The target, a protein known here simply as Conserved protein: MAIILYGIKNCDTIKKARRWLENHQIDYRFHDYRVDGLKGERLQFFIDRMGWQPLLNTRGTTWRKLEEAYRNTIVNEAAAKAVMLEQPALIKRPLLVADDGKILLGFSEDSYQYFFTENTSHVLPGN

The starting design, a 90-residue minibinder: MSEEEKKEKLRKDMIQFLKRVHIFFKYGPFKNEELMRLAKDLIRRVRERKIKTVEELEEEIRKIAELVEDEEDKKSLLQMLEAFKKFQSQ

The predicted pose of the binder on its target:
Amino acid sequence: MAIILYGIKNCDTIKKARRWLENHQIDYRFHDYRVDGLKGERLQFFIDRMGWQPLLNTRGTTWRKLEEAYRNTIVNEAAAKAVMLEQPALIKRPLLVADDGKILLGFSEDSYQYFFTENTSHVLPGN
Amino acid sequence: MSEEEKKEKLRKDMIQFLKRVHIFFKYGPFKNEELMRLAKDLIRRVRERKIKTVEELEEEIRKIAELVEDEEDKKSLLQMLEAFKKFQSQ
Repeated sequence: MAIILYGIKNCDTIKKARRWLENHQIDYRFHDYRVDGLKGERLQFFIDRMGWQPLLNTRGTTWRKLEEAYRNTIVNEAAAKAVMLEQPALIKRPLLVADDGKILLGFSEDSYQYFFTENTSHVLPGN
Repeated sequence: MSEEEKKEKLRKDMIQFLKRVHIFFKYGPFKNEELMRLAKDLIRRVRERKIKTVEELEEEIRKIAELVEDEEDKKSLLQMLEAFKKFQSQ
């Protein structure tokens, strides 16, 4: 089962998630939104599984820099999708995606440990 | 806040809303280039003080909505307009 970790390379939570995966010998590929891009179909896949509200990062500096009249009109999936495609920093990160469609949003050691306990096929031999 | 300060705030708010409308069409289906151009033209007209009130802006957005072929996109645009109107009335 292939694992893809989505985010922005120089984010602290991305670095922590990558370190955890490597320390546990999880085979994965990193997808940087700013380098590798993000297509509407890919973001729609996330939205279909998570909803747009949990995906939208309203607690970061990118959100806080948006003018209030700009933010107040992000009131539906289509509006949120457009803003997240324009500014991928508004998508919560990291986002861990397995090829069976399971998704884990955010990073904590407990959540990663639980996710991979339920999905042991990604653990390399010798763990 | 003075009446001139209220007018300037509204002008800035309308420009921000129209930037959202422009981005909304940038990532939407069919004929988005024309709808993007119309949104940019509205930004210019607000900057030039040719559109000065919420009512004038609403009229222009409803004209654009009539050109939106996808019914869900039209509904989404009109929801954005209503959210903007509600924000201005607070």

The site was a mostly helical stretch of the target from Glu67 to Glu86, with a loop at Ile74, Val75 and Asn76. The binder's helix 1 lay against target Tyr70 and reached across to Glu86, while its helix 4 met the loop and target Asn72. All structures and outcomes here came from computational prediction, not measurement, and may not reflect real binding.

Each variant was made from, and compared with, the best design so far, called the parent sequence. All edits were in the binder.

## F24L

With F24L, predicted binding suffered. Phe24, on helix 1, had rested against target Ala78, and with leucine there the binder could not be placed reliably. The smaller side chain may have covered that patch less well in this particular sequence. Phenylalanine stayed.

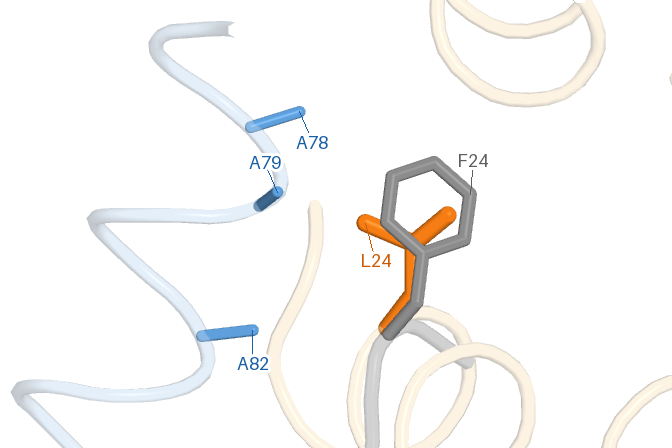
F24L, with the old side chain in gray, the new one in orange, and target Ala78, Ala79 and Ala82 in blue. Each close-up shows one of several predicted models, with close polar atoms joined by dashes; a bond that most other predictions lack is treated as absent in the text.

## I23R

Against the parent sequence, I23R likely lost on predicted binding. Ile23 had sat among target Tyr70, Ala82 and Glu86, and arginine left no dependable binding arrangement. Despite the nearby glutamate, a long, charged side chain probably suited this partly hydrophobic spot poorly.

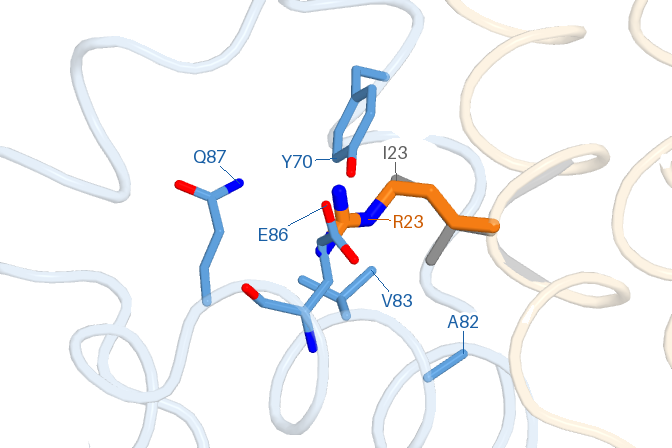
I23R overlaid on the parent pose, near target Tyr70, Ala82, Val83 and Glu86.

## Y27R

The Y27R variant looked like a worse binder in the prediction. Tyr27 had covered target Ala82, Leu85 and Glu86 and hydrogen-bonded to that glutamate. With arginine, the binder's position became uncertain, suggesting that the starting interface relied on the ring's packing.

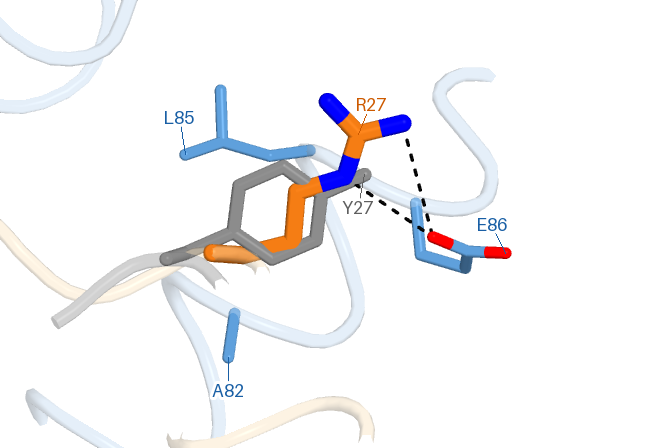
Y27R beside target Ala82, Leu85 and Glu86.

## Q16A

Modelled binding improved after Q16A. Gln16, on helix 1, had touched target Glu67, Ala69 and Tyr70, whereas alanine reached only Glu67. The contacts did not explain the gain, though alanine's preference for helices may have helped. This variant became the parent sequence.

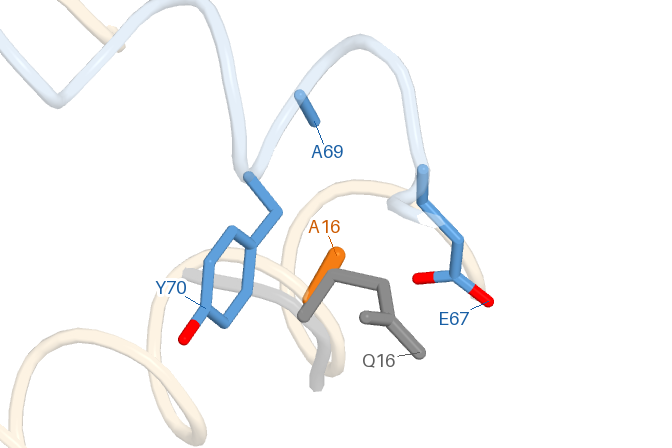
Q16A beside target Glu67, Ala69 and Tyr70.

## F84H

Making F84H sent predicted binding sharply down. Phe84, on helix 4, had only grazed target Ala69 and Thr73, yet histidine left no convincing complex. The hydrophobic ring may have supported the binder's own helix packing, a job less suited to polar histidine.

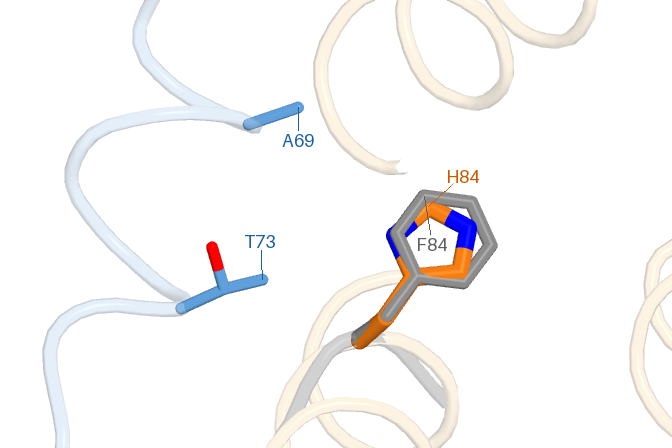
F84H overlaid on the parent pose, near target Ala69 and Thr73.

## A16Q+R20M+F24E

The A16Q+R20M+F24E variant was predicted to associate with the target far more readily than the parent sequence. Restored Gln16 regained target Ala69 and Tyr70. Met20 gave up arginine's hydrogen bond to the backbone of target Ala79, but kept the packing against Tyr70, Ala79 and Val83 and added Thr73 and Ile74. Glu24 touched target Ala82 as well as Ala78.

On helix 4, Ser76 gained a hydrogen bond to target Asn76 and Ala83 a backbone hydrogen bond to target Asn72, while Met80 lost target Ala79. Methionine plausibly suited its largely nonpolar surroundings better than arginine, but no single edit could be credited. All three were carried forward.

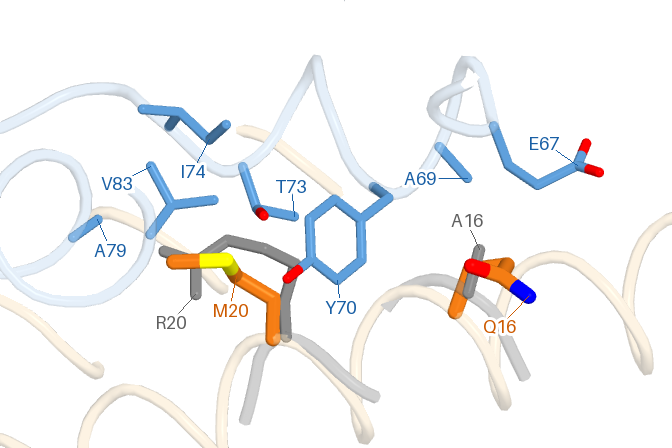
R20M and A16Q with target residues including Glu67, Tyr70, Thr73, Ile74 and Ala79.

## M20L

With M20L, predicted binding improved. Leucine held on to target Tyr70, Thr73 and Ile74 but no longer reached Ala79 or Val83. Binder Ile23 picked up target Tyr70, as in the starting design, and binder Gln16 lost target Ala69. Being less flexible than methionine, leucine may have cost less to fix in place. It joined the parent sequence.

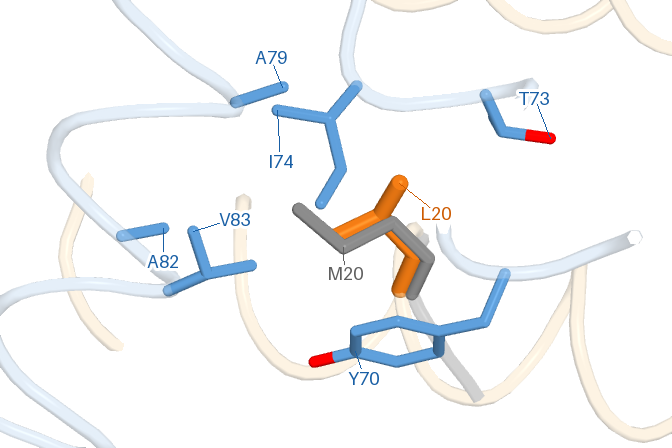
M20L among target Tyr70, Thr73, Ile74, Ala79, Ala82 and Val83.

## K26A

Against the parent sequence, K26A lost heavily on predicted binding. Lys26 had formed a salt bridge with target Glu86, and the alanine variant had no well-defined placement. Losing a positive charge near that glutamate was a plausible cause, although the edit also removed most of a long side chain.

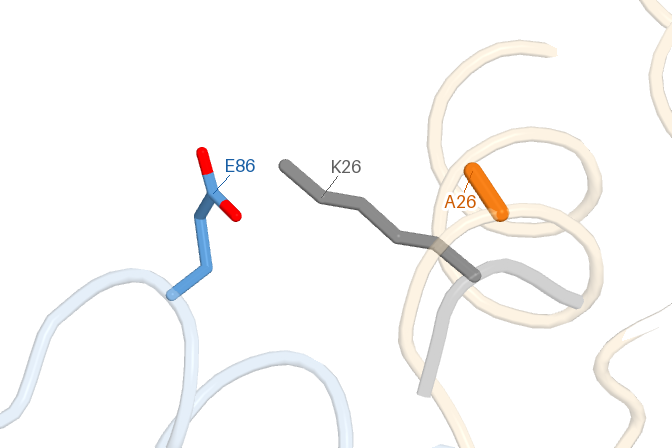
K26A beside target Glu86.

## I23L

The I23L variant looked like a better binder in the prediction. Leucine kept target Ala82 and Glu86 and traded Tyr70 for Val83. On helix 4, Ala83 and Phe84 both settled against target Thr73 as Met80 left it. Moving the side chain's branch point may have let both helices seat better. The edit was kept.

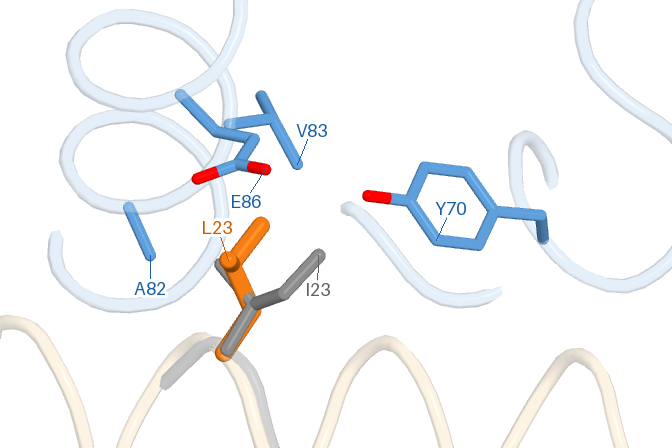
I23L among target Tyr70, Ala82, Val83 and Glu86.

## A83I

Modelled binding deteriorated badly after A83I. Binder Ala83 had fitted against target Thr73 and Val75, and isoleucine gave no reliable complex. Helix 4 probably passed too close to the target here to admit a bulky, branched side chain.

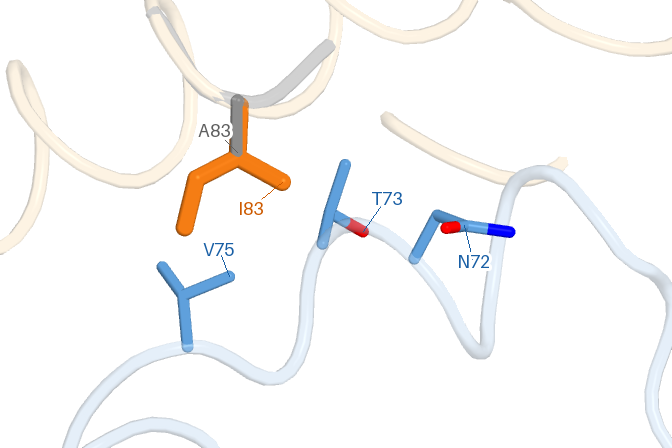
A83I overlaid on the parent pose, near target Asn72, Thr73 and Val75.

## L20F

Making L20F drove expected binding far down. Leu20 had nestled against target Tyr70, Thr73 and Ile74, but with phenylalanine the docking became uncertain. Arginine and methionine had both been accommodated here, so the trouble was probably the ring's width and rigidity.

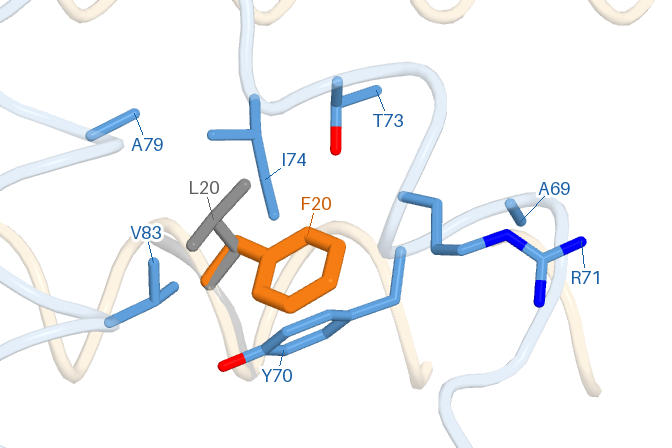
L20F overlaid on the parent pose, with target residues including Tyr70, Thr73 and Ile74.

## L20M+L23I+K75E

The L20M+L23I+K75E variant was predicted to associate far less readily than the parent sequence. Met20 lost target Ile74 while gaining Ala79 and Val83, and Ile23 lost target Val83. The binder shifted, and its Ala83 and Phe84 came off target Thr73. Position 75, on helix 4, made no lasting target contact as lysine or glutamate. Undoing two helpful edits probably mattered, but the charge reversal could have contributed too.

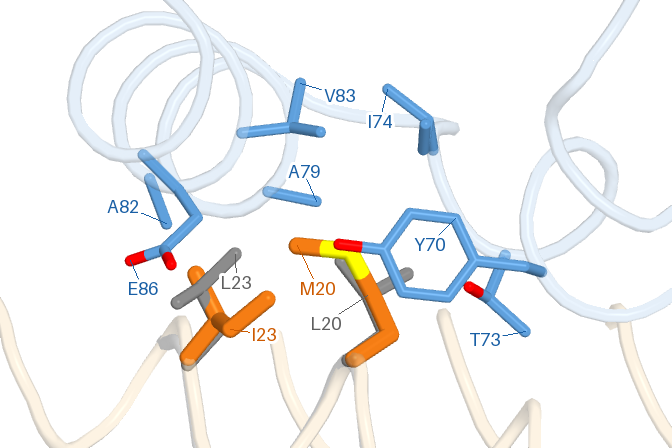
L20M and L23I with target residues including Tyr70, Thr73, Ile74, Val83 and Glu86.

## K19S

With K19S, predicted binding suffered greatly. Lys19 had only brushed target Tyr70, yet the serine variant could not be positioned with any certainty. So light a contact did not explain the loss. Serine's weaker helix preference may have unsettled helix 1.

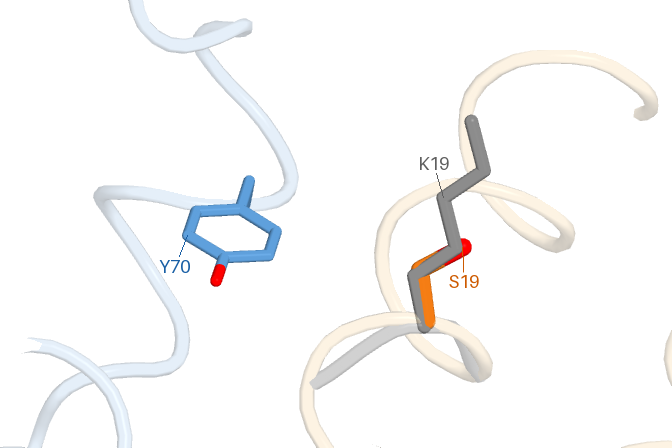
K19S overlaid on the parent pose, near target Tyr70.

## Y27S

Against the parent sequence, Y27S likely tied on predicted binding. Serine touched only target Ala82, giving up Leu85 and both the packing and the hydrogen bond at Glu86. Binder Lys26 also lost its salt bridge to that glutamate, which suggested that the bridge alone did not account for the K26A result. Tyrosine stayed.

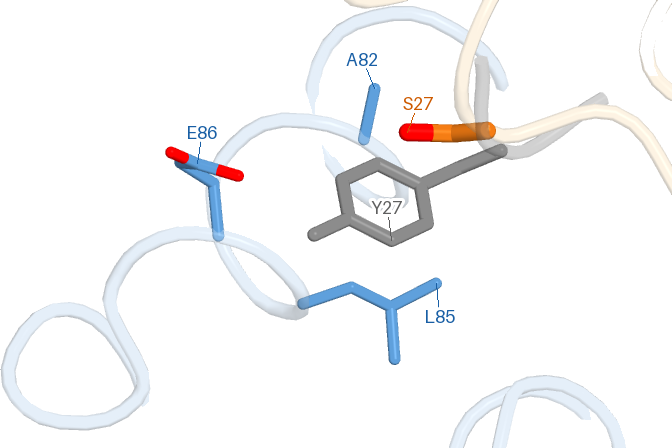
Y27S beside target Ala82, Leu85 and Glu86.

## L67H+S76A+F87Y

The L67H+S76A+F87Y variant looked like a far worse binder in the prediction, with no trustworthy arrangement on the target. Binder Ser76 had hydrogen-bonded to target Asn76, and binder Phe87 had lain against target Glu68, Ala69 and Asn72. Leu67, on helix 3, had made no consistent target contact. Removing serine's hydroxyl, adding one to the ring or disturbing the fold with histidine could each have been responsible.

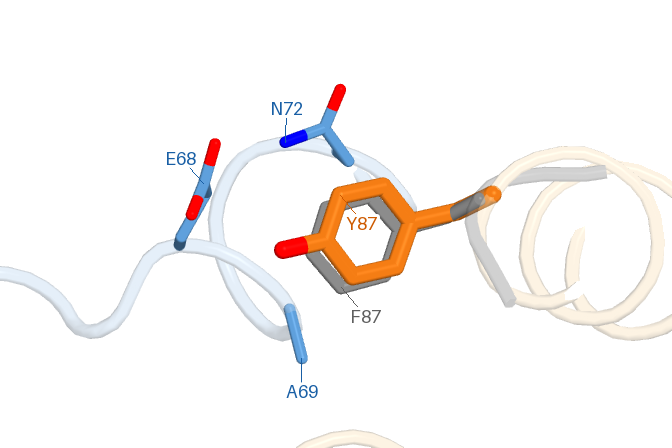
F87Y overlaid on the parent pose, near target Glu68, Ala69 and Asn72.

## Y27R on a later parent sequence

Modelled binding remained comparable after Y27R. Arginine kept the packing against target Ala82, Leu85 and Glu86, and replaced the hydrogen bond to Glu86 with a salt bridge. The same edit had hurt the starting design, so the intervening changes on helix 1 had apparently made this position more forgiving. The parent sequence was unchanged.

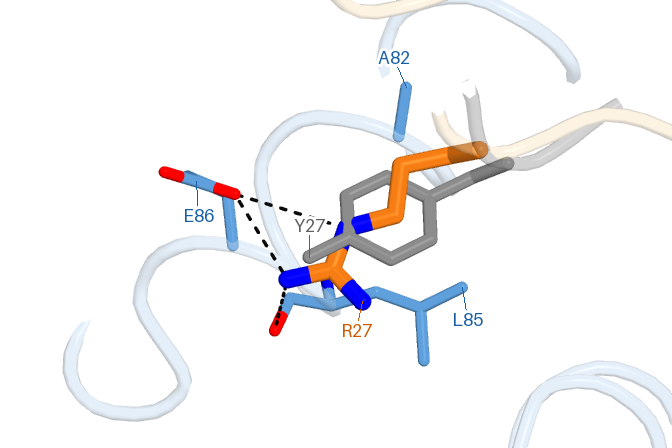
Y27R with target Ala82, Leu85 and Glu86.

## M80D

Making M80D brought expected binding steeply down. Met80, on helix 4, had only skimmed target Thr73, Val75, Asn76 and Ala79, but aspartate left the complex poorly defined. A short, charged side chain was probably costly to shield from water between the two proteins.

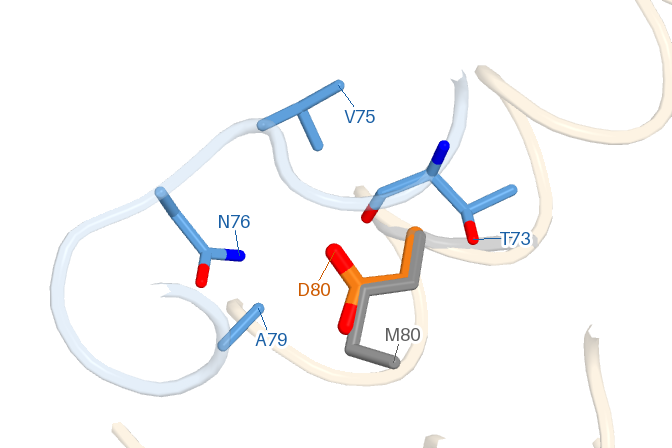
M80D overlaid on the parent pose, near target Thr73, Val75, Asn76 and Ala79.

## E24L

The E24L variant was predicted to associate more readily than the parent sequence. Leucine, like glutamate, rested on target Ala78. Binder Met80 regained target Ala79, while binder Leu23 lost target Ala82 and binder Ser76 kept only its backbone hydrogen bond to target Asn76.

A nonpolar side chain plausibly matched the alanine better than a charged one. Leucine had fared worse here in the starting design, but that comparison was against phenylalanine and with different neighbours at positions 20 and 23. The edit was carried forward.

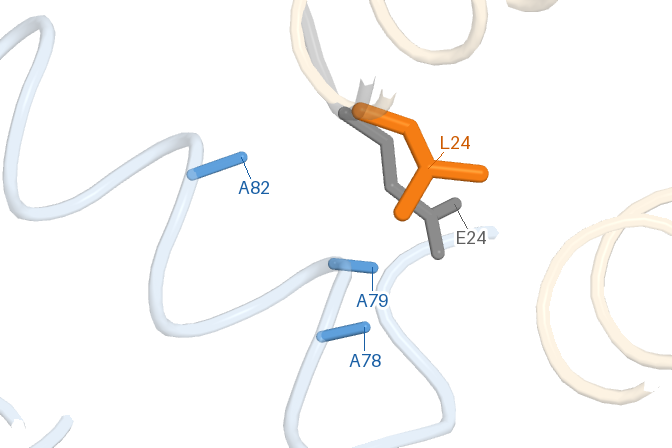
E24L beside target Ala78, Ala79 and Ala82.

## F87K

With F87K, predicted binding was essentially unaffected. Lysine kept target Asn72 but lost Glu68 and Ala69, and binder Phe84 left target Thr73. Gains on helix 1 may have compensated, as Gln16, Lys19 and Leu20 met target Ala69, Tyr70 and Val83, respectively. Phenylalanine was retained.

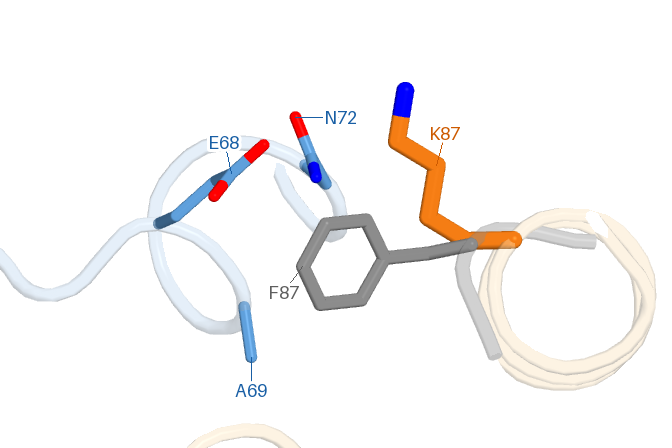
F87K beside target Glu68, Ala69 and Asn72.

## What the predictions favored

The best design was the parent sequence established by E24L: MSEEEKKEKLRKDMIQFLKLVHLLFKYGPFKNEELMRLAKDLIRRVRERKIKTVEELEEEIRKIAELVEDEEDKKSLLQMLEAFKKFQSQ

It differed from the start by R20L+I23L+F24L and was predicted to bind far better, with a confidently modelled interface.

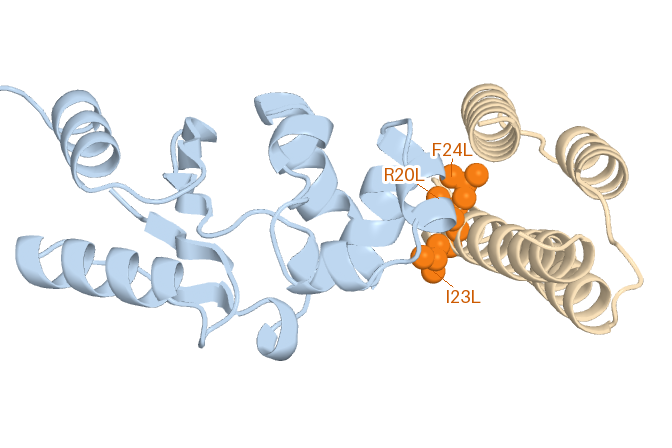
The whole final complex, with the target in pale blue, the binder in pale orange and the side chains of R20L+I23L+F24L as orange spheres.

On binder helix 1, the predictions favored medium-sized hydrophobic side chains: Leu20 against target Tyr70, Thr73 and Ile74, Leu23 against Glu86, and Leu24 against Ala78. These worked in combination, since leucine at 24 alone was a setback. Lysine was preferred to the small residues tried at binder positions 19 and 26, with Lys26 facing target Glu86.

On helix 4, they favored small Ala83 against target Thr73 and Val75, with hydrophobic Met80 and Phe84 on either side. Binder Ser76 and Gln79 supplied hydrogen bonds to target Asn76, though neither was tested alone. Binder positions 27 and 87 offered the most freedom in the later designs, accepting serine or arginine at 27 and lysine at 87.

The predictions argued against an aromatic ring at binder position 20, arginine at 23, extra bulk at 83, and charged or polar replacements at 80 and 84. They also urged care with residues that hardly met the target, because edits at 19, 80 and 84 each caused a large loss in predicted binding.